# Side-chain replacements in a nanobody designed against ENY2

A protein surface that mixes hydrocarbon with charge poses a twofold problem: a partner must fit the nonpolar patches while accommodating charged groups that are otherwise well solvated by water. The largely helical site considered here, on the transcription and mRNA export factor ENY2 from Ascarididae, was such a surface. All structures and changes in binding were predicted by computation, and none was checked by measurement.

Target sequence: MSTSGQPVTKAALERRFIESGEGDRMKELLLQRLRETGWVEEVENMCRNVIQTKGIEQVTLEEVVAEVKGQARRAVPDEVKRELMQNIRTFLQQESGINDL

Starting nanobody (VHH), 121 residues: EVQLVESGGGTVQPGGSLRLSCEVSGTDPFIDAVGWDRQAPGKQRELVATIDKSGIAKYADSVKGRFAISRDKDKNTVYLEMNNLKPEDTAVYYCDVEFNLPFIGFSFSSWGQGTQVTVSS

A model of the two together, with the target as the first chain:
């Protein structure tokens, strides 16, 4: 870690999520929720449509991501977004309180 | 918590101009880009313009040369200048914020209530 001891930054917050295992827990929960809502299948279909339209031999990974990324981000259900951000907020509050003890 | 308030919509004649504003209240280290989508009646929502943290703007082909997106970092506001408006531009315009959470490898968007733009004679 090259920025240890700095004011709270995006990178420091990310590191705390990774080191605590909370990032892994949230990823597992997120995937479960996205699968339950049908989002994963919807995104897979978006990707297939891009590949079919451009041709498998002509399309690159970067092109598929560029075409699908916006649609996929907009397709995330509000309840999943709310649950995810609540978990992030809760962890950050606990981290601050732990530091104060 | 980030809140988005769109404003500046209205009714104009073809060839007219409007300036939309999106006030992004609060700060969030996970915001990656801010932009504008639109949805016309009976049509799918489409991307209009985005501006990222570096100030790089991207536009849909249908609005290139007519629309300009900009950001005022001091006011936490993103603007969409719309010039030479056409009836096809009639839609509800949404301010769209892209969140990026690298520690779980995920991104999503959130948007406001939207502002109506109507282009009619």

Residues are numbered sequentially along each chain, without an antibody numbering scheme, and all replacements were in the binder. In the starting model, binder CDR3 lay against nonpolar target residues including F17, L30, L34, V76, L84, M85 and I88. The target's K10, E14, R73, R74 and K81 supplied charged groups. Each variant was built on, and compared with, the best design so far.

## L101→F

The computed effect of L101→F, in CDR3, was positive for binding. Leucine had packed against the target's L84 and I88; phenylalanine kept both and also reached M85. The larger ring probably covered this nonpolar patch more fully. Binder D32 also gained a salt bridge to target K10. The replacement was carried forward.

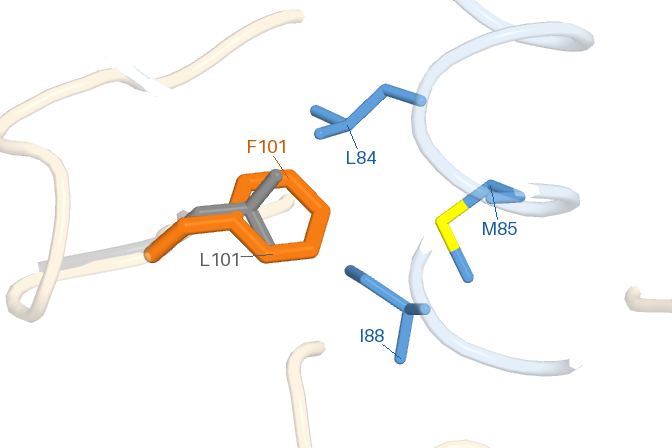
L101→F beside target L84, M85 and I88, with the old side chain gray, the new one orange and target residues blue. Only one of the repeated predictions is pictured each time, with dashes for its possible hydrogen bonds; only those that persist from model to model count as bonds in the text.

## F108→L

With F108→L in CDR3, the binder was predicted to be a much looser partner. Phenylalanine had touched target V76, K81, L84 and M85, whereas leucine reached only V76 and K81. The backbone hydrogen bond between binder S109 and target R73 also disappeared. Hydrophobicity alone was apparently insufficient without the ring's reach, and F108 was retained.

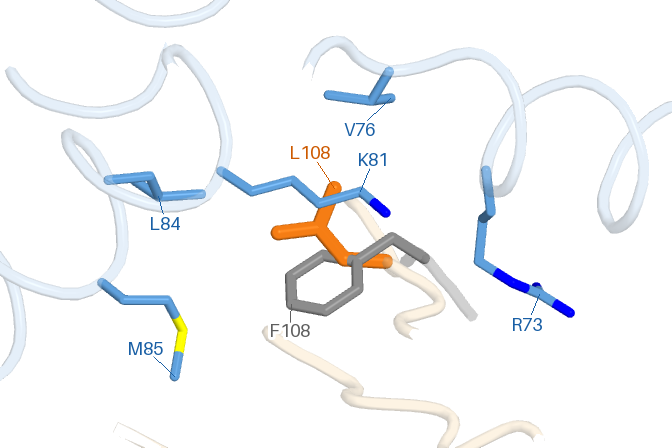
F108→L with target V76, K81, L84 and M85.

## I104→L and F108→Y

Predicted binding of the I104→L, F108→Y variant showed a large loss relative to the best design so far. No reliable complex emerged. In CDR3, I104 had rested on target G23, K27 and L84, and F108 on the patch around V76 and M85. Altered branching or a poorly accommodated hydroxyl could have been responsible, and both replacements were discarded.

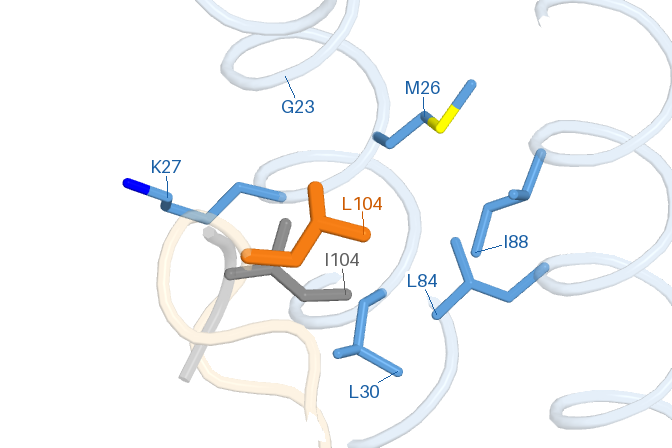
I104→L among target G23, M26, K27 and L84.

## N100→S

The N100→S change in CDR3 was computed to be about neutral for binding. Asparagine and serine each only grazed target K10, so exchanging these polar side chains probably mattered little. Although binder F30 and F103 gained packing against target I88 and E14, respectively, the variant was not adopted.

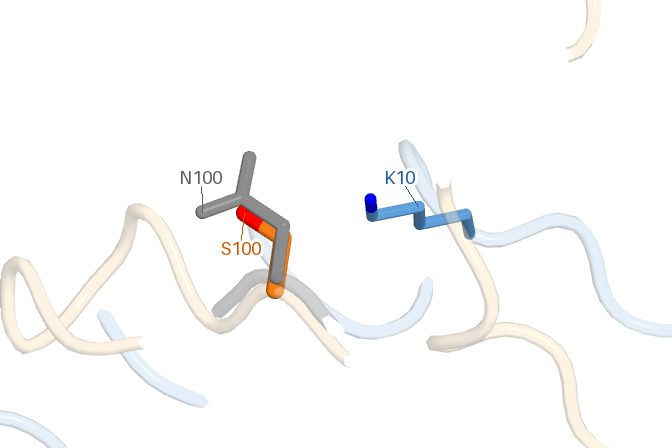
N100→S near target K10.

## F106→V

In predicted binding, F106→V made the binder far inferior to the best design so far. This CDR3 phenylalanine had packed against target L30, L34 and V76, and with valine the binder could not be placed reliably. Valine was presumably too short to fill that hydrophobic space. F106 stayed.

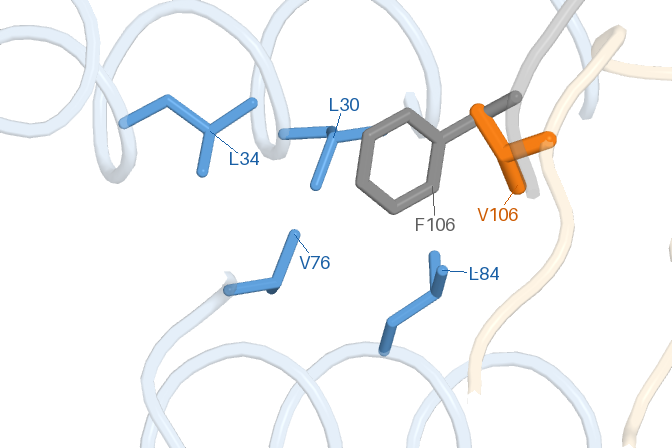
F106→V with target L30, L34, V76 and L84.

## F103→N and S107→N

Together, F103→N and S107→N in CDR3 were computed to be strongly negative for binding. F103 had lain against target F17 and S107 against R73; the variant had no dependable bound arrangement. Trading an aromatic contact for a small polar amide was a plausible cause, although the two replacements were not separated. Neither was kept.

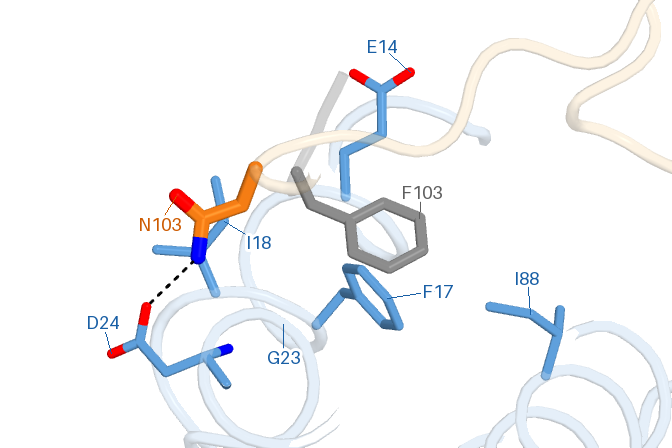
F103→N near target E14, F17, I18 and I88.

## N100→S and P102→S

Introducing N100→S and P102→S into CDR3 gave the target a tighter predicted partner. S100 now hydrogen-bonded to target K10 through the backbone. P102 had packed on target K10 and E14, whereas S102 formed a backbone hydrogen bond to E14, plausibly using the amide hydrogen that proline lacks. Binder F30 gained packing on target E14 and I88, and binder K53 no longer lay near the like-charged K10.

Because N100→S alone had been neutral, the benefit probably came from P102→S or from the pairing. Both were carried forward.

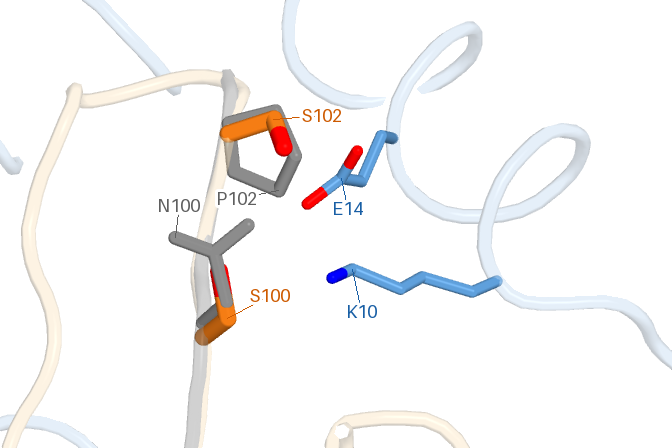
P102→S and N100→S beside target K10 and E14.

## F30→D, E98→R and S109→E

For the F30→D, E98→R, S109→E variant, the predicted result was a large loss of binding. In CDR1, F30's packing on target K10, L13, E14 and I88 gave way to a salt bridge with K10. In CDR3, R98 put positive charge beside target R73, where glutamate had formed a salt bridge. E109 kept its backbone hydrogen bonds and paired with target R73 and R74. The new ion pairs apparently could not offset the lost packing and added repulsion, and the set was dropped.

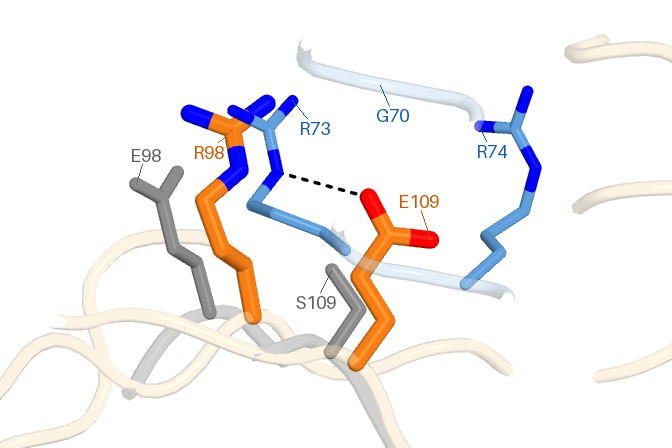
S109→E and E98→R with target R73 and R74.

## S54→D, D96→G and E98→L

The combination of S54→D, D96→G and E98→L was predicted to help binding. Position 54, in CDR2, had no persistent target contact before or after. In CDR3, glycine removed the marginal contact of D96 with target R74, while L98 gave up the salt bridge to R73 but still packed against it. Binder S110 gained a hydrogen bond to target K81.

Leucine may have suited the hydrocarbon portion of the arginine, but the contacts did not clearly explain the gain or identify its source. All three replacements were carried forward.

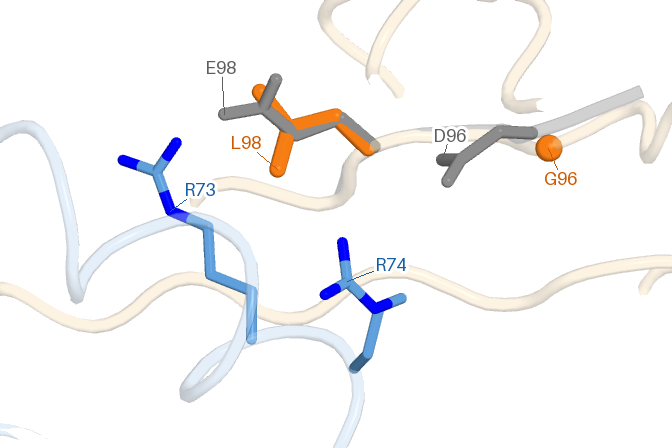
E98→L and D96→G near target R73 and R74.

## F101→K and F108→W

By prediction, F101→K with F108→W left the binder far inferior to the best design so far. No credible complex was obtained. F101 had covered target L84, M85 and I88, an unlikely home for a charged amine, and tryptophan may have crowded the space F108 occupied beside V76, K81 and M85. Both phenylalanines were retained.

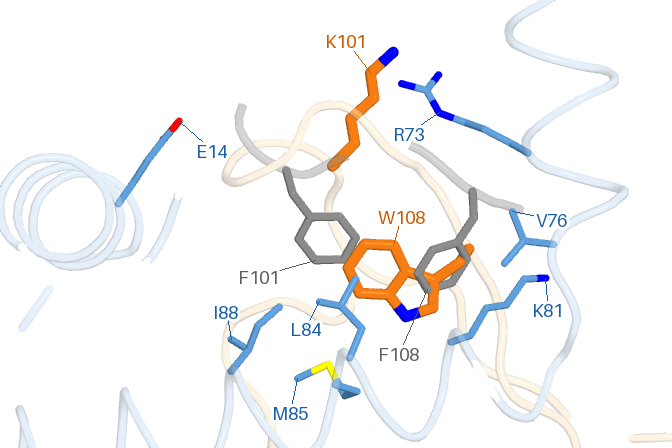
F108→W and F101→K with target V76, K81, L84, M85 and I88.

## K53→T, L98→E and S109→D

The computed effect of K53→T, L98→E and S109→D was strongly negative for binding. Neither residue at CDR2 position 53 engaged the target steadily. E98 restored the salt bridge to target R73 in place of leucine's packing. D109 kept the backbone hydrogen bond to K81 but lost the one to R73, and binder S107 stopped packing on R73. Disturbing this stretch of CDR3 may have outweighed the charge pairing. The variant was set aside.

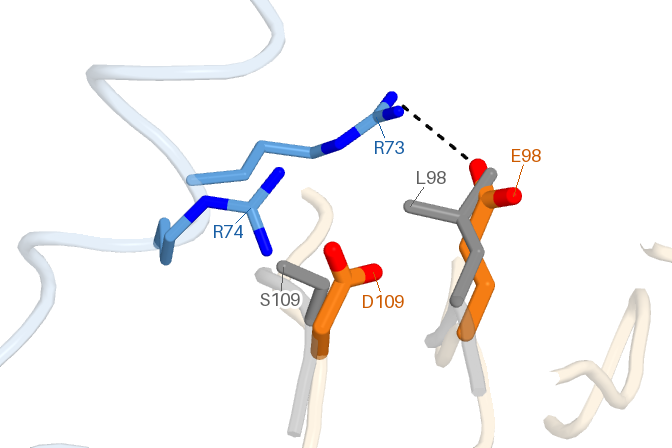
S109→D and L98→E beside target R73 and R74.

## F106→L

With F106→L, the target was predicted to find the binder a looser partner. Where phenylalanine had packed on target L30, L34 and V76, leucine only brushed L30, L34 and L84. The penalty was smaller than with valine, consistent with a need for nonpolar bulk and reach. F106 again stayed.

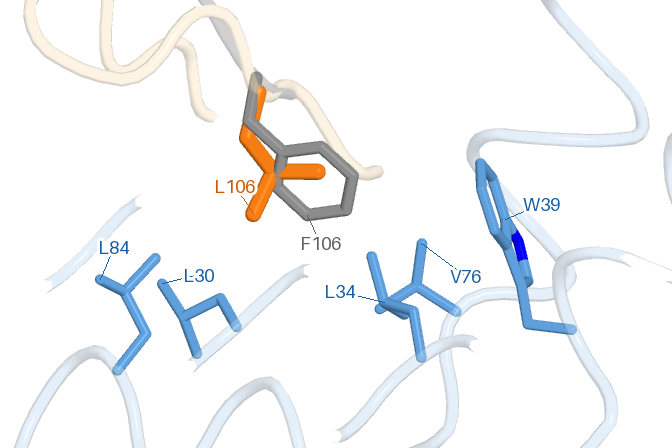
F106→L among target L30, L34, W39, V76 and L84.

## D32→E, I104→E and S109→D

Predicted binding of the D32→E, I104→E, S109→D variant fell far below that of the best design so far. Its placement on the target was unresolved. Previously, D32 in CDR1 had paired with target K10, I104 had packed on G23, M26, K27 and L84, and S109 had made backbone hydrogen bonds to R73 and K81. A carboxylate in the largely nonpolar surroundings of position 104 was one likely liability. None of the replacements was kept.

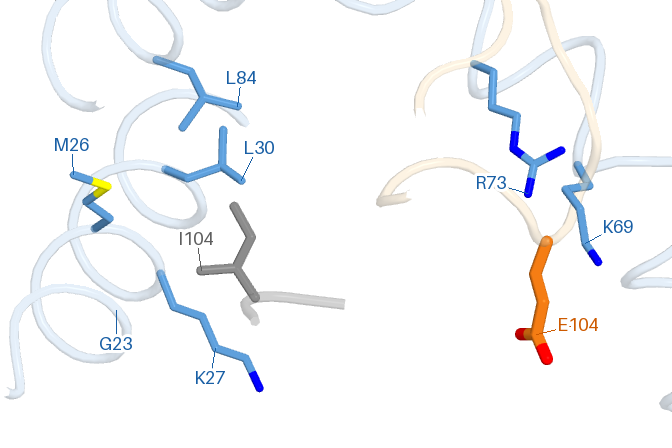
I104→E, superposed on the earlier design's pose, with target G23, M26, K27 and L84.

## F101→P, F103→Y and S109→A

The F101→P, F103→Y and S109→A changes were together predicted to hurt binding severely. The model offered no trustworthy binding geometry. Proline removed the ring that had covered target L84, M85 and I88 and may have distorted CDR3. Tyrosine added a hydroxyl to a ring that had contacted target E14, F17, I18, G23, M26 and I88. Alanine could in principle have kept S109's backbone bonds, but individual effects were unknown. The variant was discarded.

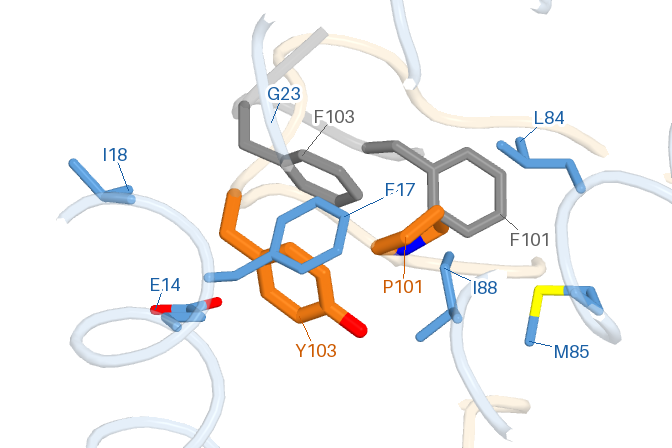
F103→Y and F101→P with target F17, I18, L84, M85 and I88.

## S100→R, F106→S and F108→Y

In modelled binding, S100→R, F106→S and F108→Y made the binder far inferior to the best design so far. No well-defined complex resulted. Arginine brought positive charge to a position that had hydrogen-bonded to target K10. Serine removed the ring against target L30, L34 and V76, and tyrosine added polarity near V76 and M85. The earlier replacements of F106 suggested that losing this ring could have sufficed. The set was not adopted.

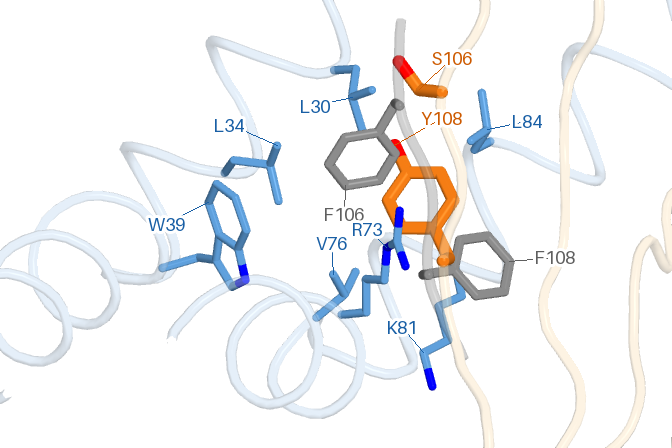
F108→Y and F106→S, superposed on the earlier design's pose, with target L30, L34, V76 and K81.

## G96→D, S100→Y and S109→N

In the calculation, G96→D, S100→Y and S109→N were jointly negative for binding. D96 formed a salt bridge with target R74, where glycine had made no lasting contact. N109 preserved the backbone bonds, added a hydrogen bond to R73 and packed on R74. However, Y100 lost the backbone hydrogen bond to target K10, and binder D32 lost its salt bridge there. The losses around K10 may have outweighed the gains, and the variant was dropped.

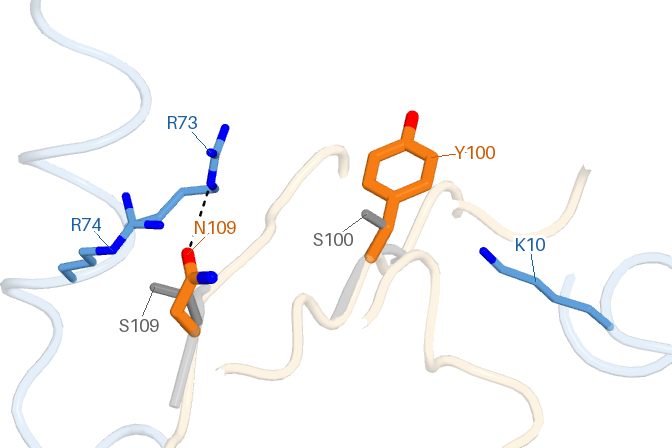
S109→N and S100→Y with target K10, R73 and R74.

## F103→Y, I104→V and S110→N

With F103→Y, I104→V and S110→N in CDR3, the binder was expected to be a much looser partner. Y103 retained target E14, F17 and I18 but lost G23, M26 and I88. The shorter V104 kept M26 and K27 but lost G23 and L84. N110 hydrogen-bonded to K81 as serine had, while binder S102 lost its backbone bond to E14. Reduced packing at the center of the loop was the likeliest explanation. These replacements were not kept.

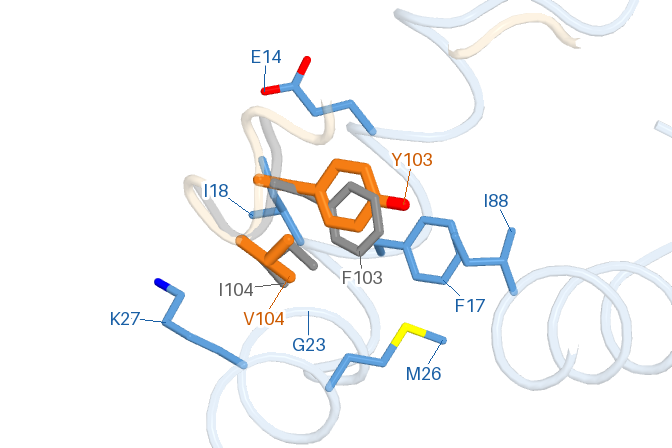
F103→Y and I104→V among target E14, F17, I18, G23, M26, K27 and I88.

## The resulting design

The best design overall carried S54→D, D96→G, E98→L, N100→S, L101→F and P102→S. Its interface was modelled with confidence, and its predicted binding was far better than that of the starting nanobody.

Final sequence: EVQLVESGGGTVQPGGSLRLSCEVSGTDPFIDAVGWDRQAPGKQRELVATIDKDGIAKYADSVKGRFAISRDKDKNTVYLEMNNLKPEDTAVYYCGVLFSFSFIGFSFSSWGQGTQVTVSS

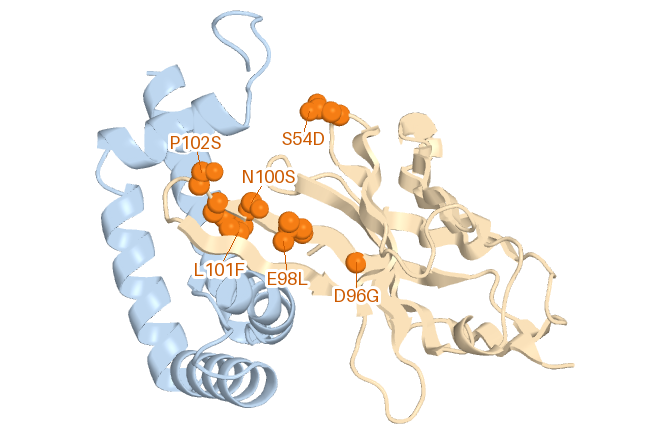
The final complex, with the target pale blue, the binder pale orange and side chains that differ from the start as orange spheres.

## What this target asks of a binder

The predictions favored a closely fitted hydrophobic CDR3. Single replacements supported phenylalanine over smaller aliphatic residues at binder position 101 (against target L84, M85 and I88), 106 (L30, L34 and V76) and 108 (V76, K81 and M85). Binder F103 near target F17, I104 near M26 and L84, and F30 near L13 also appeared worth preserving, although they were replaced only in combinations.

Around this core, the predictions favored serines at binder positions 100, 102 and 109, with backbone hydrogen bonds to target K10, E14, R73 and K81. The preferred design also paired binder D32 with target K10 and framework D37 with R74, and packed L98 against R73.

The changes to avoid, on these predictions, were shrinking the core side chains or making them polar or charged; even variants containing tyrosine or tryptophan in place of a core phenylalanine fared poorly. Added salt bridges to target R73 or R74 did not rescue variants that lost packing or backbone hydrogen bonds.